Minibinder mutations against Terasakiella LolA

The binder covers a surface of LolA made mostly of strands, with neighbouring loops and a short helical stretch. Much of this surface is hydrophobic, with polar and charged side chains among the greasy ones. The target is the outer membrane lipoprotein carrier protein LolA from Terasakiella, and the binder is a 65-residue miniprotein that meets it with two helices. All structures and outcomes here come from structure prediction rather than measurement, so real binding may differ.

Target sequence: MRFLIIIAFLFMSSMTQAQERPIKLKENEALSGTFSQKRFLSGFDHPITSEGEFYFEKTKGLIWKTSSPFETELRINKTGMSQSVGGQATIEVSTSQFPALKTLHDVLSLSMQGQWGLLEEKFEAKLTPLETGWSLSFQAPKDAPFKSIYLKGAKHLKKLIIVKPEGDKDVINFNNQTVLQVE

Starting binder: MKTEKEKEEEELLEKITDFSKKVSKIAEKKLEKQGFSPESRKKLVVRWMKAAMTFPDLLASAISR

Backbone model:
């Protein structure tokens, strides 16, 4: 009995640490949620706030729908991106045409999958433990679409900060995240 | 004579330019509907256009190279 109690105590300690780790999406799972974004632009005193919903599947990629300040839809996958604004203006760009999109896709895809270890390898960075989760910071390689990235999460990604080469900054908070089964 | 890469870059720039023009018009109309003055709209349209476009810096940076 005492031996089993000692083992259970060690398991409880390990499980407590493991419970603070990111949840990894399985092949047949998707992640959905809401976001709020503050975009800080040089020359303006106050950021623009936008809000919306996102949906991510490993094979199909990311759908990012802004509902405020106006409606947009962004789709990013391994082959490219498309965006519509107000249902009227559209753009499509391939990763072969614009390889920097692959780096952006990989950051978003791996972080939403809970694959923070692959982010560490790809960007030669290390997770920093926090009281209730994890953070990861890295500088972009030369000529990347961003200057630096900061990620914070617990079971799921919670915050993303992108600093752009010109110094503009996006601060994105994620909420209401749900893991779904995909058929 | 243009290379294949230069043709692709020109096509991308044209796409970005066309998209930006359309987004600017959408943003202008929305700001006007919300009651913003013409002077306020001049600055806010640029901000809203940049907010509506996912990564305008990314696309502009790639072309400038």
């Amino acid at each position: 009995m005492r031996f089993l109690i000692i083992i259970a105590f060690l398991f409880m300690s390990s499980m407590t640490q493991a419970q603070e780790r990111p949840i990894k999406l399985k092949e047949n799972e998707a992640l959905s949620g809401t976001f709020s974004q503050k975009r800080f632009l040089s020359g303006f005193d106050h950021p623009i706030t936008s809000e919306g919903e996102f949906y991510f599947e490993k094979t199909k990629g990311l759908i990012w729908k802004t509902s405020s300040p106006f409606e947009t839809e962004l789709r990013i996958n391994k082959t490219g991106m498309s965006q519509s604004v107000g249902g009227q203006a559209t753009i499509e760009v391939s990763t072969s045409q614009f390889p920097a999109l692959k780096t952006l896709h990989d950051v978003l895809s791996l972080s939403m999958q809970g694959q923070w270890g692959l982010l560490e390898e790809k960007f030669e960075a290390k997770l920093t433990p926090l009281e209730t989760g994890w953070s990861l910071s890295f500088q972009a390689p030369k000529d990347a679409p961003f200057k630096s990235i900061y990620l914070k999460g617990a079971k799921h990604l919670k915050k993303l900060i992108i600093v752009k080469p010109e110094g503009d900054k996006d601060v994105i908070n994620f909420n209401n995240q749900t893991v779904l089964q995909v058929e | 004579m243009k290379t294949e890469k230069e043709k692709e870059e020109e096509e991308l720039l044209e796409k970005i330019t066309d998209f930006s023009k359309k987004v600017s018009k959408i943003a202008e109309k929305k700001l006007e509907k919300q009651g913003f003055s013409p002077e306020s709209r001049k600055k806010l349209v640029v901000r809203w256009m940049k907010a509506a476009m996912t990564f305008p810096d990314l696309l502009a940076s790639a072309i400038s190279r």

Each mutant is built on the working design, the best one so far, and compared with it. Mutations always refer to the binder.

Mutant 1. The predicted binding outcome for A52E is a loss. In helix 2, A52 sits against the target's F70 and V85. Glutamate keeps F70, hydrogen-bonds to its backbone and reaches T72, but gives up V85. The new bond probably cannot pay for placing a charge in this hydrophobic spot.

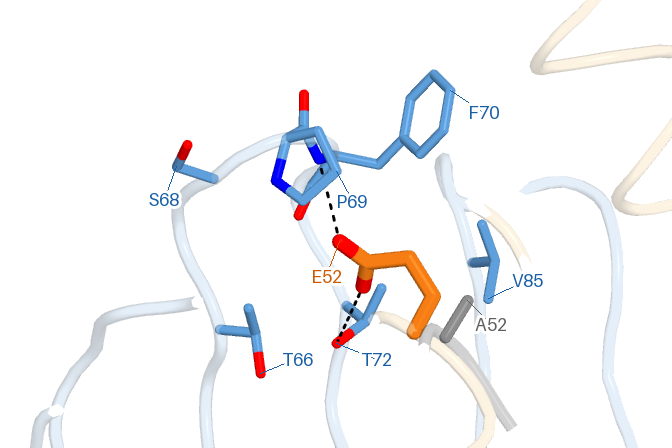
A52E beside target P69, F70, T72 and V85, with the old side chain gray, the new one orange and target residues blue. These views use one predicted model apiece and draw its polar contacts as dashes; the discussion ignores those that don't recur across predictions.

Mutant 2. The model estimates that F19Q+A51Y+T54E greatly diminishes binding. No reliable pose emerges, so only the old contacts can be read. F19 in helix 1 lies across the target's Q83, V85 and A89 to I91, while in helix 2, A51 touches target I48 and T54 hydrogen-bonds to target R39 and Q83. Lost aromatic surface, added bulk or added charge could each be responsible.

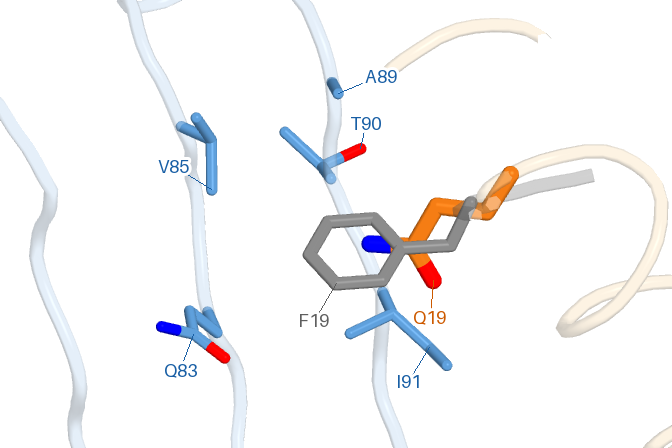
F19Q near target Q83, V85, A89, T90 and I91, with the mutant overlaid on the earlier design's pose.

Mutant 3. For binding, L12F+F19A+K22R is predicted to be very harmful, and the complex cannot be placed with confidence. All three positions are in helix 1, where L12 meets the target's V93, Q97 and F98, and K22 meets its A89. Removal of the F19 ring is shared with mutant 2, which makes it a suspect, though neither mutant isolates it.

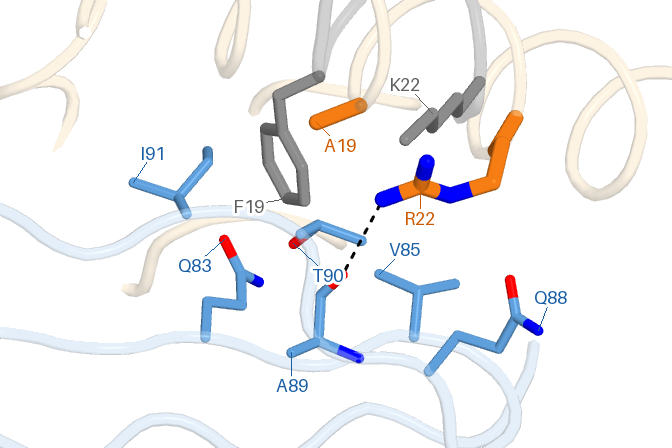
F19A and K22R with target Q83, V85 and Q88 to I91.

Mutant 4. The R65Q variant is judged about equivalent in predicted binding. Neither side chain at the binder's last position holds a lasting contact with the target, which may explain the indifference. A salt bridge appears between binder D57 and target K164 without evident benefit.

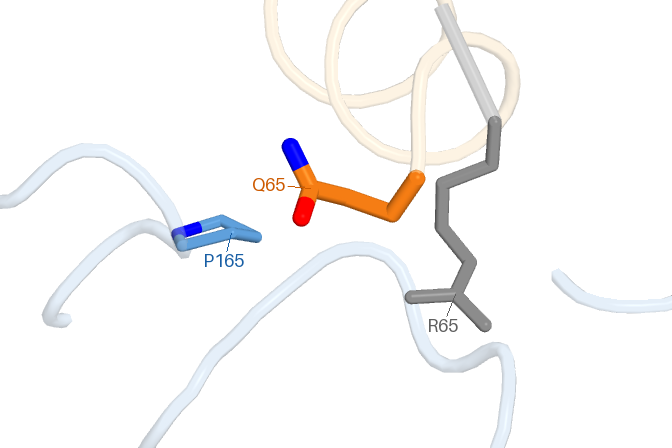
R65Q near target P165, with the old binder overlaid on the new pose.

Mutant 5. The expected outcome for L12Y+K22F+I26V is a large loss, with no dependable binding mode. In the working design these helix 1 positions rest on the target's V93, Q97 and F98, its A89 and its V85, respectively. Two added rings may crowd the interface, and valine may fall short of V85, but the effects cannot be separated.

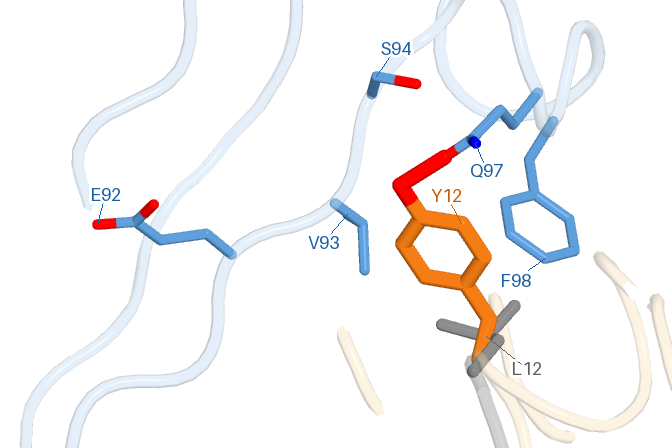
L12Y with target E92, V93, S94, Q97 and F98.

Mutant 6. By the model's estimate, K15Q+K30M+M53Y sharply weakens binding and leaves the pose uncertain. The two helix 1 lysines hydrogen-bond to the target's backbone, K15 at E92 and K30 at P69, and M53 in helix 2 only grazes target R39 and Q83. Methionine cannot replace the K30 bond and tyrosine adds bulk, but the cause stays unresolved.

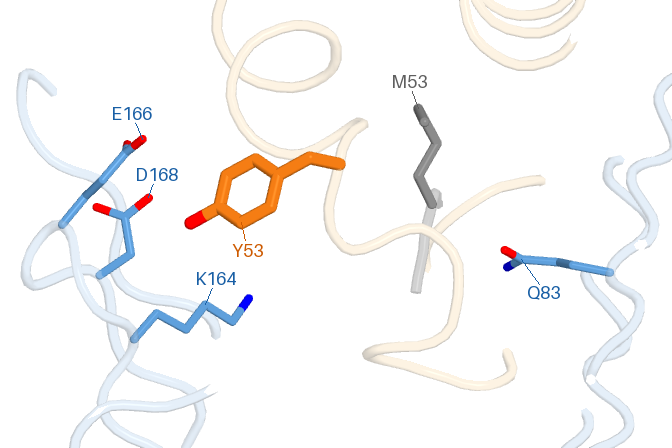
M53Y near target Q83, K164, E166 and D168, with the mutant overlaid on the earlier design's pose.

Mutant 7. K15A is predicted to be inconsequential for binding. Alanine drops the hydrogen bond to the target's E92 backbone and just brushes its I91. That bond appears dispensable, so losing it is unlikely to explain mutant 6 alone.

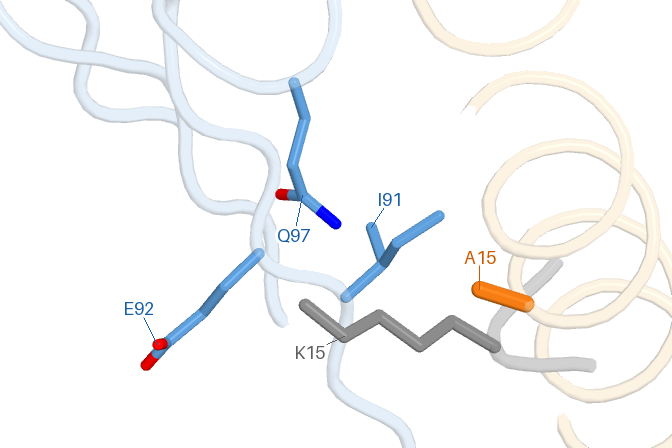
K15A with target I91, E92 and Q97.

Mutant 8. The L59I variant is judged far better in predicted binding and becomes the working design. Late in helix 2, leucine contacts only the target's F98, whereas isoleucine also reaches its M81 and V93. The binder settles differently, bringing its I16, V23 and V46 against target I91, F70 and F44, while binder T54 loses target L74 and a backbone bond to Q83. Branching closer to the backbone seems to suit this hydrophobic patch and improve the fit of both helices.

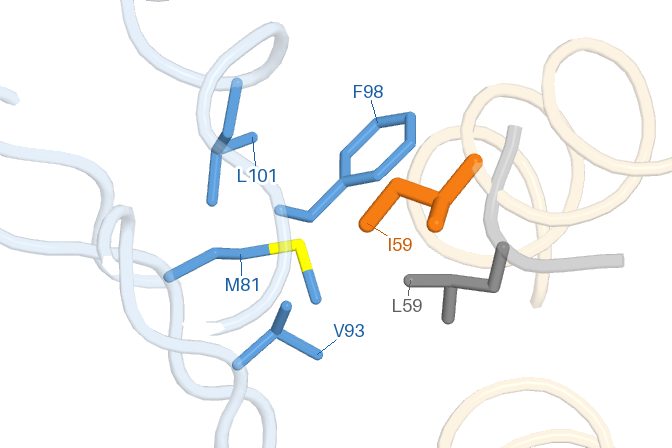
L59I with target M81, V93, F98 and L101.

Mutant 9. The computed outcome for E8I+K50L+P56L is a gain, and all three mutations join the working design. In helix 1, I8 rests against the target's Q97, which glutamate only skimmed. L50 keeps the backbone bond to target R39 and the contacts with L41 and I48, and adds F44. L56 settles against target M81 and I91, although binder I59 lets go of M81. Greater hydrophobic coverage is a plausible reason, as is relieving helix 2 of a proline, but no single mutation can take the credit.

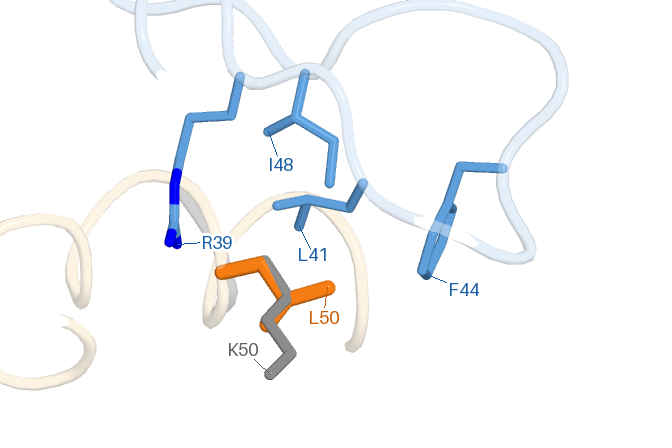
K50L with target R39, L41, F44 and I48.

Mutant 10. The model estimates that F55V leaves binding essentially unchanged. In helix 2, F55 now lies against the target's W64 and L74, and valine trades these for its M81 and L104. This hydrophobic region seems able to accept either shape. F55 stays.

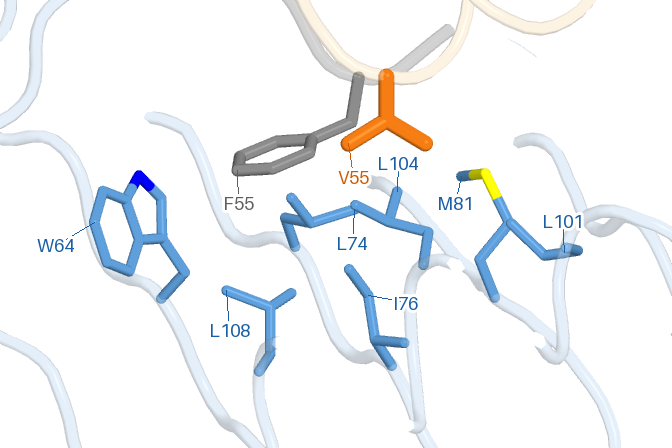
F55V among target W64, L74, M81 and L104.

Mutant 11. For binding, T17E+T54P+F55V is expected to make little difference. Position 17 in helix 1 stays clear of the target. Proline still touches the target's Q37 and R39 but loses threonine's hydrogen bonds to both and its contact with D170. V55 meets target L74, M81 and L104.

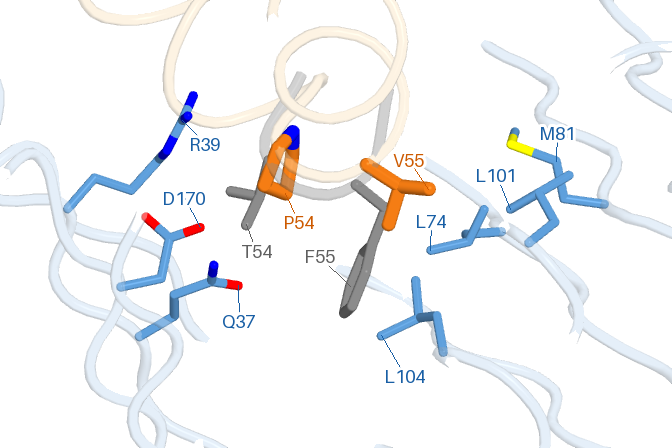
F55V and T54P with target Q37, R39, L74, M81, L104 and D170.

Mutant 12. The T54P variant is judged worse in predicted binding. The same bonds to the target's Q37 and R39 disappear, and proline has neither a hydroxyl nor a backbone NH to offer. Mutant 11 tolerates this loss, so the cost appears to depend on the accompanying residues. The contacts do not show what compensates there.

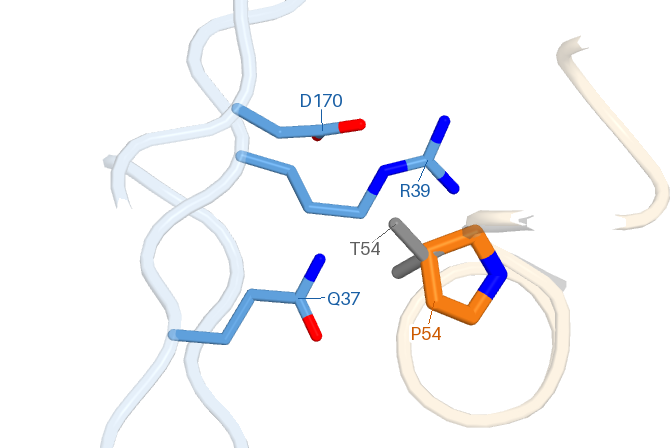
T54P with target Q37, R39 and D170.

Mutant 13. The predicted outcome for L58S is a loss. L58 in helix 2 fits against the target's L104, I162 and K164, whereas serine touches only its P145. Binder F55 and I59 also lose target W64 and V93. A small polar side chain probably leaves this largely hydrophobic site underfilled.

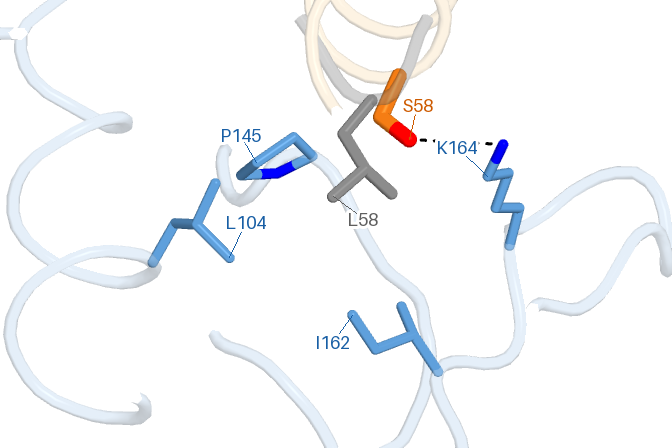
L58S with target L104, P145, I162 and K164.

Mutant 14. In the model, R47Y+F55A+R65V greatly diminishes binding. Y47 in helix 2 swaps a bond to the target's P47 backbone for bonds to its T49 and contacts with I48 and P69. A55 loses target W64 but touches L74 and M81, and V65 loses the bond that R65 now makes to the target's A144 backbone. Alanine may be too small where valine suffices, though the other two mutations could matter as much.

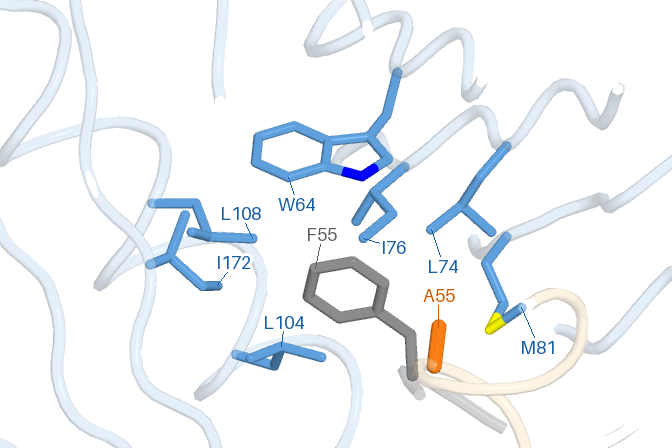
F55A among target W64, L74, I76, M81 and L104.

Mutant 15. R47E is predicted to be of little consequence for binding. Glutamate hydrogen-bonds to the target's H46 in place of arginine's bond to its P47 backbone. Tolerance of a charge reversal suggests that this loop does not need a positive partner.

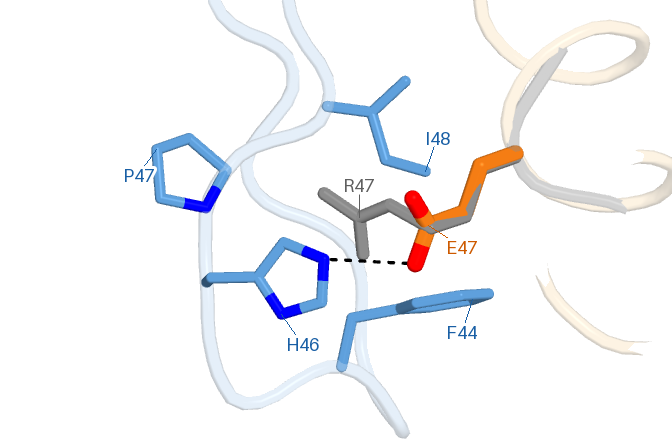
R47E with target F44, H46, P47 and I48.

Mutant 16. The I8V+I26Y+M53I variant is judged about equal in predicted binding. V8 keeps the target's Q97, and position 53 remains marginal. Y26 extends from target V85 to F70 and G86, but binder K30 loses F70, so the extra coverage may be largely an exchange.

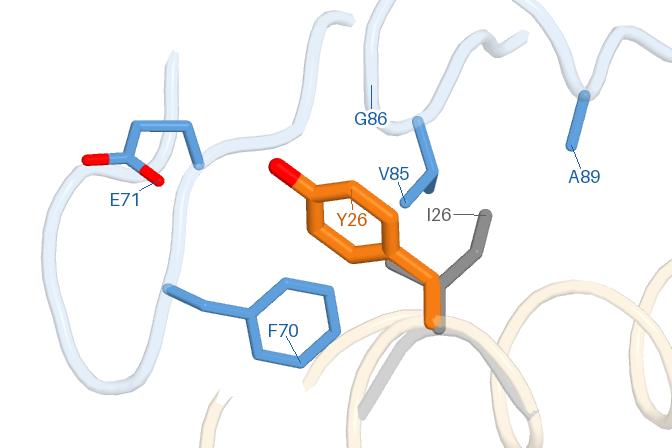
I26Y with target F70, E71, V85, G86 and A89.

Mutant 17. The expected outcome for I8N is a wash. Asparagine only brushes the target's Q97, and binder K15 picks up a hydrogen bond to it. Position 8 seems not to need a hydrophobic side chain, which hints that the gain in mutant 9 owes more to K50L, P56L or both.

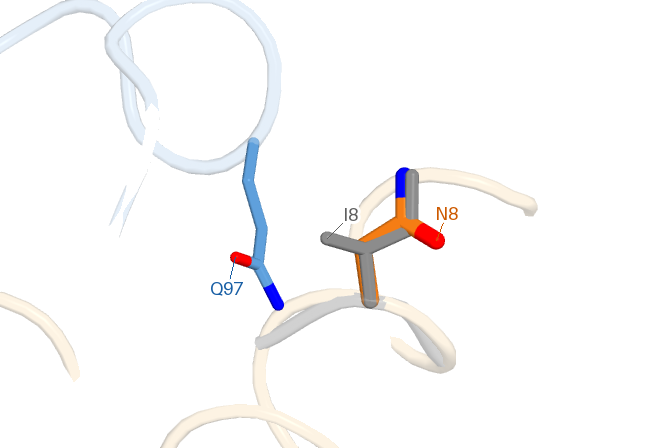
I8N beside target Q97.

The best design overall is mutant 9, which carries E8I+K50L+P56L+L59I. It is predicted to bind far better than the starting binder, and its interface is modelled with confidence.

Final binder: MKTEKEKIEEELLEKITDFSKKVSKIAEKKLEKQGFSPESRKKLVVRWMLAAMTFLDLIASAISR

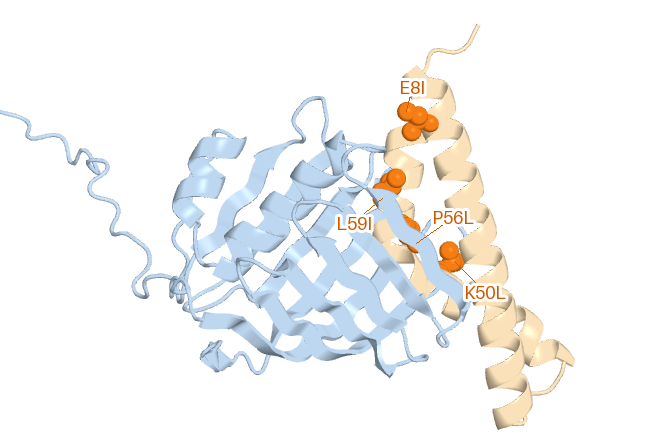
The whole final complex, with the target pale blue, the binder pale orange and side chains that differ from the start as orange spheres.

Against LolA, the predictions favor well-fitted hydrophobic side chains along helix 2. The clearest cases are isoleucine at binder position 59, facing target V93 and F98, and leucine at 58, facing target L104 and I162. Leucines at 50 and 56 are favored as part of a group, covering the target's L41, F44 and I48 and its M81 and I91. Position 55 accepts phenylalanine or valine, while threonine at 54 supplies hydrogen bonds to target Q37 and R39. On helix 1, the predictions favor keeping L12 and F19 over the target's A89 to F98 stretch, although these were only changed alongside other mutations. Binder positions 8, 15 and 47 tolerate quite different side chains.

The predictions disfavor glutamate at 52, serine at 58 and proline alone at 54, as well as the combinations that remove the F19 ring, put a ring at 12, pair tyrosine at 53 with the loss of K30, or include alanine at 55. A salt bridge from binder D57 to target K164 appears in several mutants that do no better, so it offers little reason to choose a design.